The target is the molybdopterin synthase sulfur carrier subunit from Sphingobacteriaceae.

Target sequence: MITLEFFAGLKDYFPAVMSLEEIPNDIGSLRRYLRGQKPLASALLEQCRFAVDDTFIDEDYRPHHGDIVLVIPPSSGG

Starting nanobody, numbered sequentially along the chain: QVQLQESGGGLVQAGGSLRLSCAASGSVRVRGRVGWYRQAPGKQREFVAISILGYVDYAGSVKGRFTISRDNAKNTVYLQMNSLEPEDTAVYYCNVIESSQYYWGQGTQVTVSA

This is the structural model for those sequences.
């Protein structure tokens, strides 16, 4: 299981905190899963970055059980 | 035991300012995701401010009045609260994620009188 945190406009589509029982293979898979769950958020999700602890992670990062993954939307033009 | 310690709360008149501090200790660091939440009497805890690796966001009700910041060298998170209103009265909690765990402070009371 991993935990996802969503911020700003993402909270129009997802709860602020969401648990995911099945661990995605990588962040790329996670992004695709989220787009499938909320297709209207697809454009926003394509622009999001992901972070664990104090590090931005890339598409190839493999989540571990217990990870808290931060889903960070782009800044809204400052 | 307690690895986050808030301070700086108190009684202030409307229009005033307060600066809250949250000192982290032990193995807890404030380099990653840090945030402030508040809980008014009879209400659920609500989001106030968050900072993640340069990204910041605020609740709409405090935007433009409150500023989150951190000092990594002092291992401390701050919340500068300006133009305070009676509706800002609440216990304020800091919250940090470290090593994929949530840490919460004990809270500090902020009371804004009309």
């Amino acid at each position: 299981m991993i935990t996802l945190e969503f911020f700003a406009g993402l909270k129009d589509y997802f709860p602020a905190v969401m648990s995911l029982e099945e661990i995605p293979n990588d962040i790329g898979s996670l992004r695709r899963y989220l787009r499938g769950q909320k297709p209207l958020a697809s454009a926003l999700l394509e622009q999001c970055r992901f972070a664990v602890d104090d590090t931005f992670i890339d598409e190839d990062y493999r989540p571990h059980h217990g990870d808290i993954v931060l889903v960070i939307p782009p800044s809204s033009g400052g | 035991q307690v690895q986050l310690q808030e301070s700086g709360g108190g009684l202030v008149q409307a229009g005033g300012s307060l600066r809250l501090s949250c000192a982290a200790s032990g193995s807890v660091r404030v380099r990653g995701r840090v945030g402030w939440y508040r809980q008014a009497p009879g209400k659920q805890r609500e989001f106030v401010a968050i900072s993640i690796l340069g990204y910041v966001d605020y609740a709409g009700s405090v935007k433009g009045r409150f500023t989150i910041s951190r000092d990594n060298a002092k291992n401390t998170v701050y919340l500068q609260m300006n133009s305070l209103e009676p509706e800002d009265t609440a216990v304020y909690y800091c919250n940090v994620i470290e090593s994929s765990q949530y840490y919460w402070g004990q809270g500090t009371q902020v009371t804004v009188s009309a």

Every structure and binding outcome here comes from computational prediction, not from measurement.

## Mutant 1: L53I

The L53I variant is predicted to leave this binder less able to bind the target. In CDR2, isoleucine rests against target Asp54, Thr55 and Phe56 just as leucine does, and binder Arg31 even gains a salt bridge to Asp54. These contacts do not explain the decline, and the starting design remains the baseline.

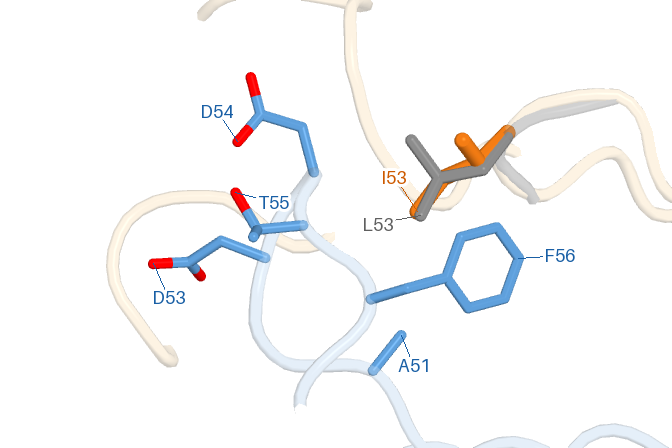
L53I beside target Asp54, Thr55 and Phe56, with the old side chain gray, the new one orange and target residues blue. Each close-up shows one of several predicted models, with close polar atoms joined by dashes; the discussion ignores those that don't recur across predictions.

## Mutant 2: I50F/L53R/S100K

For I50F/L53R/S100K, predicted binding worsens sharply. Binder Phe50 adds target Ile72 to its Phe7 contact, while Arg53 keeps Asp54 but gives up Thr55 and Phe56. In CDR3, Lys100 trades a backbone hydrogen bond with target Asp53 for a salt bridge to Asp67, a hydrogen bond to the His65 backbone and contact with Gly66.

Meanwhile, binder Ile52 comes away from target Phe7, Leu70 and Ile72. The lost hydrophobic packing may outweigh the new polar bonds, though no one mutation can be blamed.

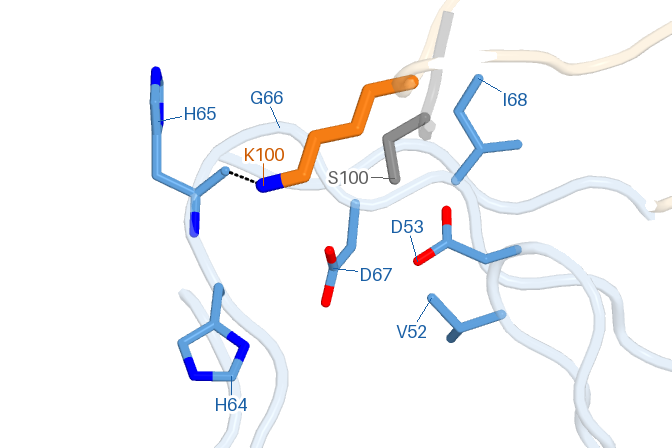
S100K near target Asp53, His65, Gly66 and Asp67.

## Mutant 3: R33H/L53I/S100K

In our computational screen, R33H/L53I/S100K is predicted to weaken binding greatly. In the baseline, Arg33 of CDR1 forms a salt bridge with target Glu5, Leu53 lies along the Asp54 to Phe56 loop, and Ser100 bonds to Asp53. The mutant has no reliable modelled placement, so its new contacts are unknown.

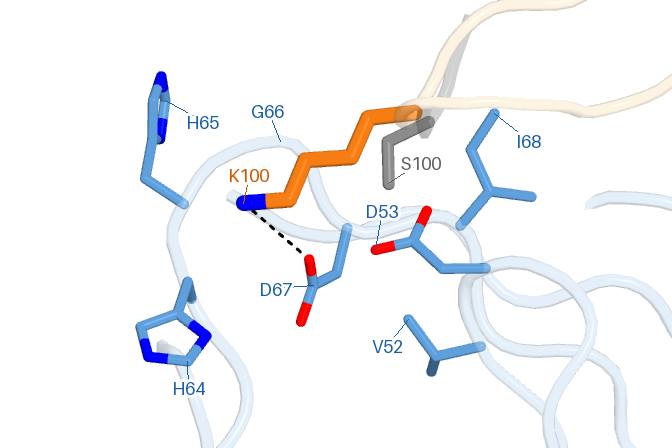
S100K with target Asp53, Asp67 and Ile68.

## Mutant 4: G32H

With G32H, predicted binding suffers. Binder Gly32 in CDR1 only brushes target Asp53 and Asp54, whereas histidine presses against both. Binder Ser99 also loses its backbone hydrogen bond to Asp53, suggesting that the added ring keeps this acidic loop from settling against CDR3.

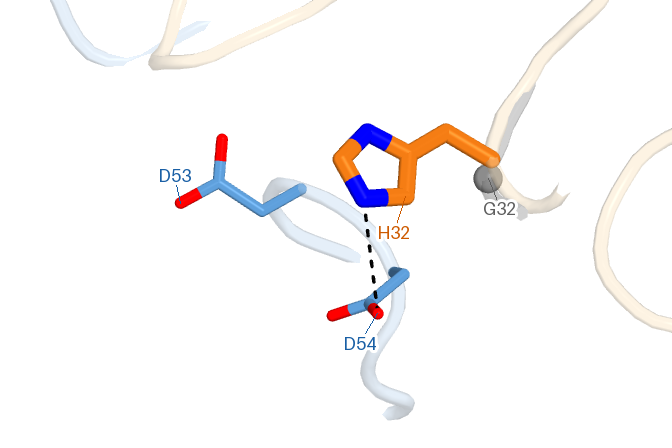
G32H beside target Asp53 and Asp54.

## Mutant 5: R33Y/I52Y/S100M

The R33Y/I52Y/S100M variant is expected to leave the binder far less able to bind. Tyrosines replace both the charged partner of target Glu5 and the compact side chain that sits against target Phe7, Leu70 and Ile72, while methionine replaces the serine beside Asp53. Lost charge and added bulk are plausible causes, but the modelled complex is too uncertain to show either.

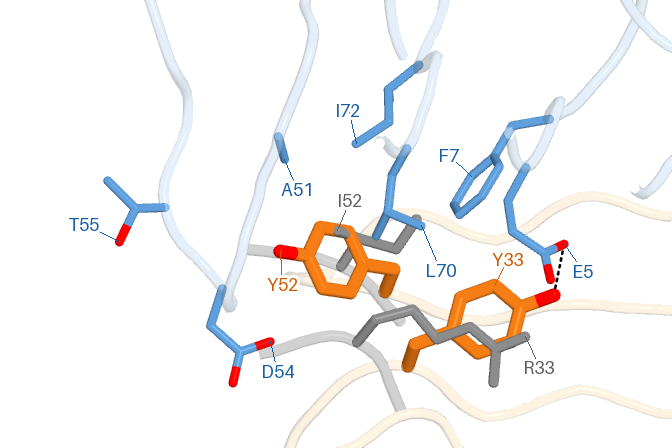
I52Y and R33Y near target Glu5, Phe7, Leu70 and Ile72.

## Mutant 6: I52M/L53Y

Next is I52M/L53Y, for which computed binding falls steeply. These neighboring CDR2 positions normally cover the target's hydrophobic strand residues and its Asp54 to Phe56 loop. A longer, flexible methionine next to an aromatic ring may fit that surface poorly, although no dependable binding arrangement emerges to support the idea.

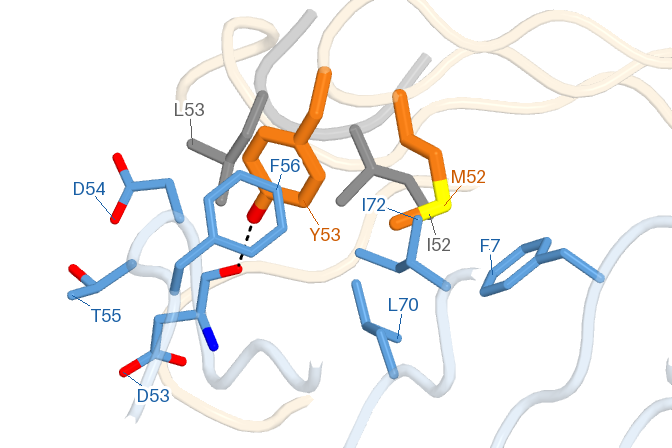
L53Y and I52M near target Phe7, Asp54, Phe56, Leu70 and Ile72.

## Mutant 7: I52V

Our screen predicts that I52V strengthens binding. Valine keeps isoleucine's branched, nonpolar character with one carbon fewer, and stays against target Leu70 and Ile72 while releasing Phe7. Binder Arg31 gains a salt bridge to target Asp54, but that bridge also appears with L53I, so it is not a sufficient explanation. I52V is carried forward as the new baseline.

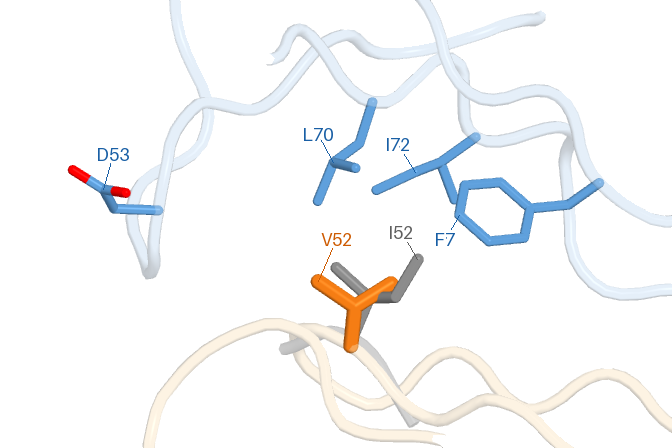
I52V beside target Phe7, Leu70 and Ile72.

## Mutant 8: R33H

In the case of R33H, predicted binding suffers badly. Histidine keeps the contact with target Leu70 but loses arginine's salt bridge to Glu5. It is shorter than arginine and mostly uncharged at neutral pH, so this single mutation points to the Glu5 pairing as an important anchor.

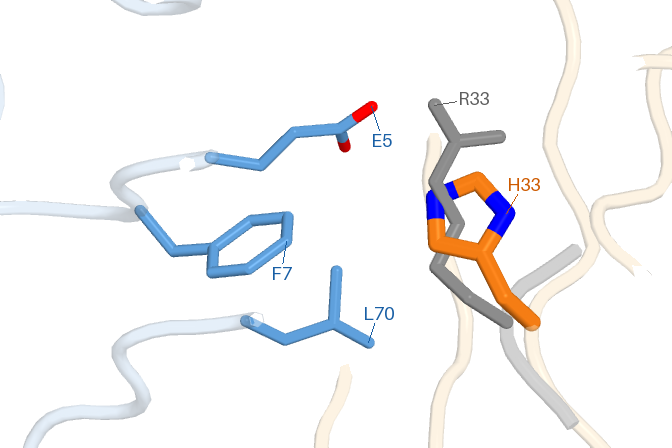
R33H with target Glu5, Phe7 and Leu70.

## Mutant 9: V52A/S99A/Y102R

The V52A/S99A/Y102R variant is predicted to be a much weaker binder. Binder Ala52 only skims target Phe7 and Leu70, and Ala99 lacks the backbone hydrogen bond to target Asp53. Arg102 forms a salt bridge with Glu5, where tyrosine both hydrogen-bonds to Glu5 and leans on it and Ile68.

Elsewhere, binder Phe47 meets target Lys11 and Ser100 adds a hydrogen bond to Asp53, but the binder's Arg31 bridge and Tyr55 contact with Pro73 disappear. A second arginine at Glu5 apparently cannot offset these combined losses.

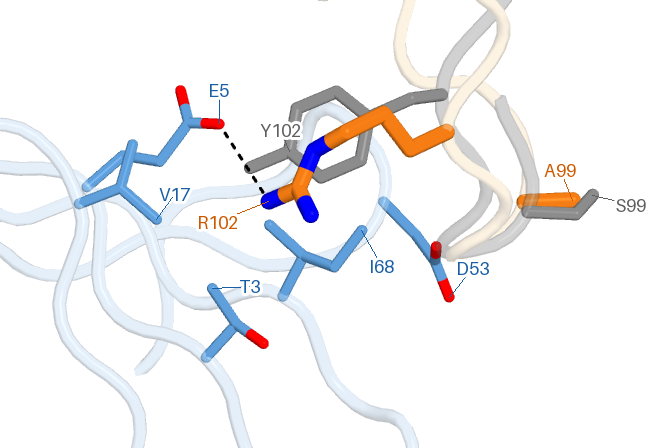
Y102R and S99A near target Glu5, Asp53 and Ile68.

## Mutant 10: I97R/S100I

For I97R/S100I, modelled binding is far worse. Both mutations lie in CDR3: one puts a charge where isoleucine meets the nonpolar target Ile68, and the other puts a branched hydrophobe beside acidic Asp53. Either could be a chemical mismatch, but the prediction cannot place this mutant with confidence.

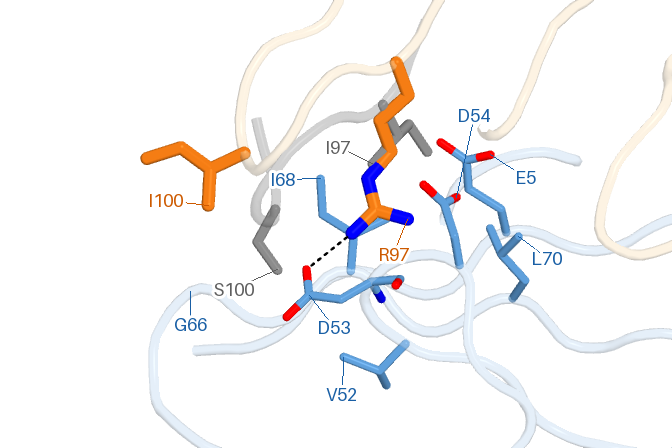
I97R and S100I near target Asp53, Ile68 and Leu70.

## Mutant 11: R31G/I97L

In the computational screen, R31G/I97L is predicted to leave binding about unchanged. Binder Gly31 gives up the salt bridge to target Asp54, while Leu97 reaches Leu70 as well as Ile68. Also lost are the contacts of binder Val52 with Leu70 and Tyr55 with Phe7, and the hydrogen bond from Asp57 to the target's Ala8 backbone. Gains and losses may cancel, and the baseline stays as it is.

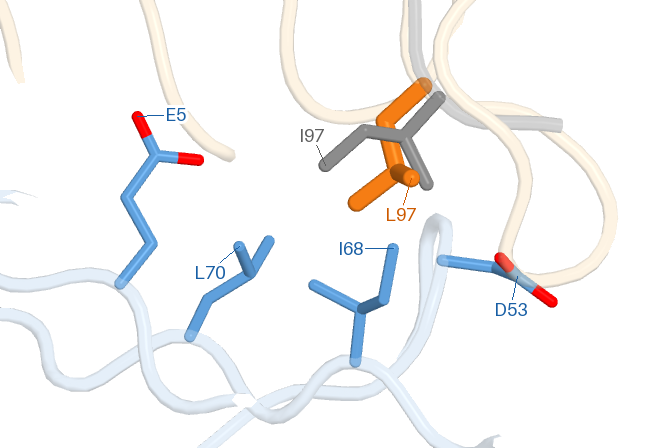
I97L beside target Ile68 and Leu70.

## Mutant 12: R33N

As for R33N, predicted binding drops heavily. Asparagine still touches target Leu70 and finds a hydrogen bond to the Asp53 backbone, but the salt bridge to Glu5 is gone. A neutral hydrogen bond elsewhere seems a poor substitute for that charge pair.

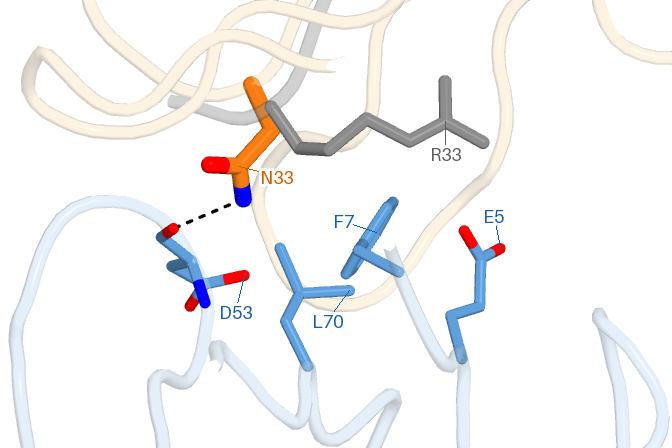
R33N with target Glu5, Asp53 and Leu70.

## Mutant 13: R33S

The R33S variant is expected to leave the binder far less able to hold the target. Serine makes no bond to target Glu5 and hardly reaches Leu70. Histidine and asparagine keep the Leu70 contact and also fare badly, so the missing salt bridge is the likeliest common cause.

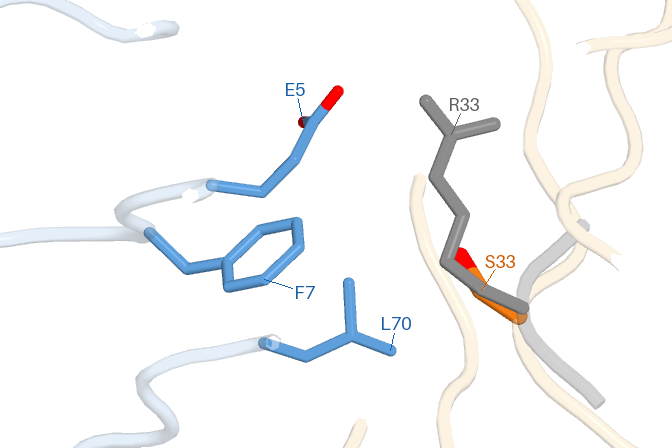
R33S with target Glu5, Phe7 and Leu70.

## Mutant 14: R31N

Turning to R31N, predicted binding holds about steady. Asparagine offers target Asp54 a hydrogen bond in place of arginine's salt bridge and packing. Together with R31G/I97L, this suggests that the charge at binder position 31 is dispensable, unlike the one at position 33. The baseline keeps Arg31.

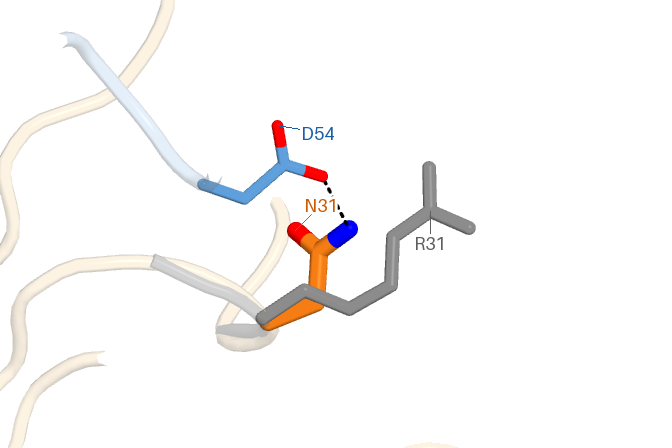
R31N beside target Asp54.

## Mutant 15: Y55L/E98Y

Our screen predicts stronger binding for Y55L/E98Y. In CDR2, Tyr55 spans target Phe7, Ile72, Pro73 and Ser75, while the smaller leucine keeps only Ile72 and Pro73. Nearby, binder Arg33 shifts from Leu70 to Phe7, Leu53 gains Ile72, and Val52 loses Leu70.

In CDR3, Tyr98 only grazes target Asp53, as glutamate does, but it removes a negative charge near an acidic loop. Repacking and reduced repulsion could each contribute. Both mutations join I52V in the baseline.

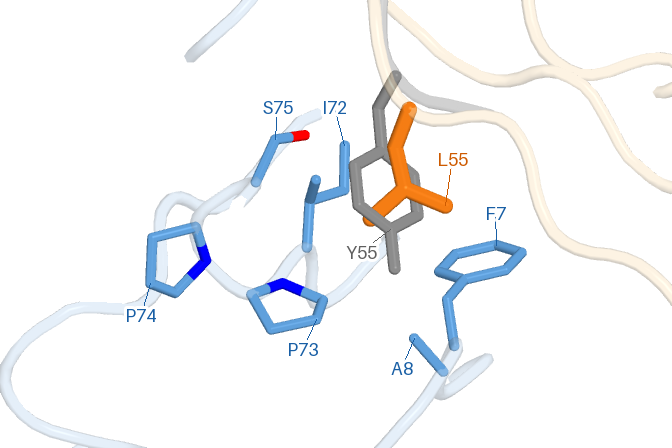
Y55L near target Phe7, Ile72, Pro73 and Ser75.

## Mutant 16: Y98L

With Y98L, predicted binding weakens. Leucine, like tyrosine, makes only glancing contact with target Asp53, and binder Ser100 gains contact with Asp67 and a hydrogen bond to the Ile68 backbone. The contacts do not account for the result. Since both side chains are neutral, tyrosine seems to offer more than charge removal, perhaps by supporting the shape of CDR3.

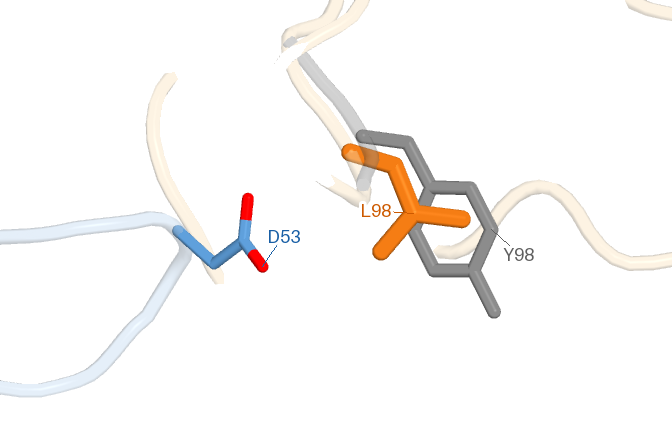
Y98L near target Asp53.

## Mutant 17: R31H/D57M/S100F

The R31H/D57M/S100F variant is predicted to leave the binder much less able to bind. Binder His31 has no lasting contact with the target. Met57 touches target Phe7, but forfeits aspartate's salt bridge to Lys11 and its packing and hydrogen bond at Ala8. Phe100 lies against Asp53 and Asp67 without serine's backbone hydrogen bond.

Binder Leu53 and Leu55 also leave target Ile72, and Arg33 moves from Phe7 back to Leu70. Because position 31 tolerates other replacements, suspicion falls on the two hydrophobes placed at polar sites, though neither is tested alone.

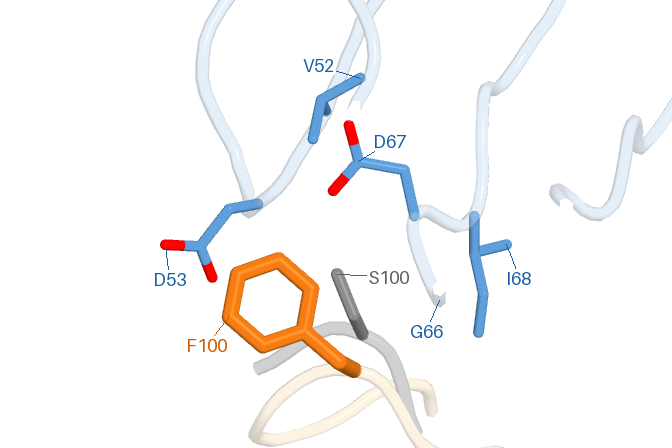
S100F near target Asp53 and Asp67.

## Mutant 18: V52I/V56L/I97L

For V52I/V56L/I97L, predicted binding improves. The restored binder Ile52 adds target Leu70 to the Phe7 and Ile72 contacts that valine makes in this baseline. Leu97 extends from Ile68 to Leu70, and Leu55 gains Phe7. Binder position 56 has no persistent target contact with either side chain.

Fuller coverage of the hydrophobic patch is a plausible reason, but the credit cannot be divided. Given the earlier result for I52V, the preferred size at position 52 may depend on its neighbors. All three mutations are kept.

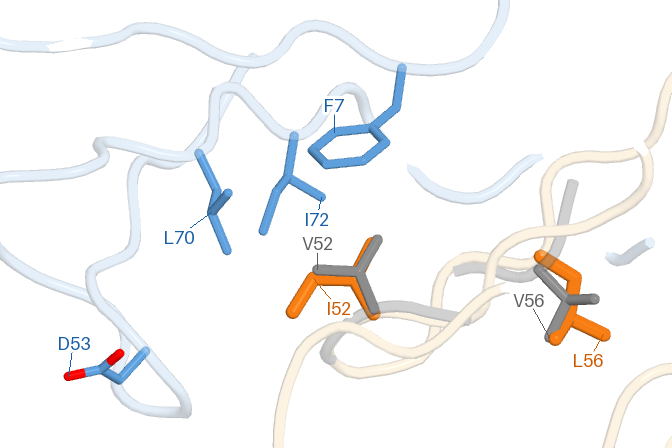
V52I and V56L with target Phe7, Leu70 and Ile72.

## The resulting design

Mutant 18 is the best design overall, with a confidently modelled interface and far better predicted binding than the start. Position 52 is back to isoleucine, so the net mutations are Y55L/V56L/I97L/E98Y.

Final sequence: QVQLQESGGGLVQAGGSLRLSCAASGSVRVRGRVGWYRQAPGKQREFVAISILGLLDYAGSVKGRFTISRDNAKNTVYLQMNSLEPEDTAVYYCNVLYSSQYYWGQGTQVTVSA

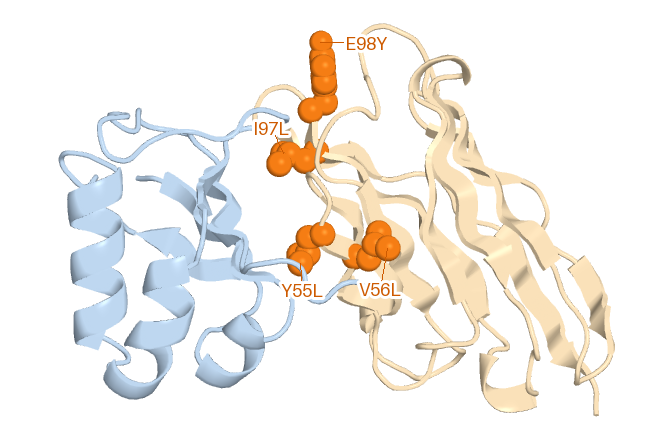
The final complex, with the target pale blue, the binder pale orange and side chains that differ from the start as orange spheres.

## What the target wants

The predictions favor moderately sized aliphatic side chains over the target's strand residues Phe7, Ile68, Leu70 and Ile72. Binder Ile50, Ile52, Leu53, Leu55 and Leu97 cover this patch, with Leu53 also meeting Asp54 and Phe56. Position 52 accepts isoleucine or valine, and position 53 does better with leucine than isoleucine.

The clearest polar preference is for binder Arg33 opposite target Glu5, where binder Tyr102 adds a hydrogen bond while resting on Ile68. Binder Asp57 pairs with target Lys11 and the Ala8 backbone, and Ser99 and Ser100 use their backbones to bond to target Asp53. Tyrosine is favored over leucine at binder position 98 despite little direct contact, while position 31 is comparatively forgiving.

The predictions argue against replacing Arg33 with a shorter, uncharged residue or putting histidine's bulk at Gly32. They also disfavor larger side chains at binder position 100, much larger or smaller ones at 52, arginine at 97 or 102, and loss of Asp57, although those mutations appear only in combinations. An extra salt bridge alone is no assurance of better predicted binding.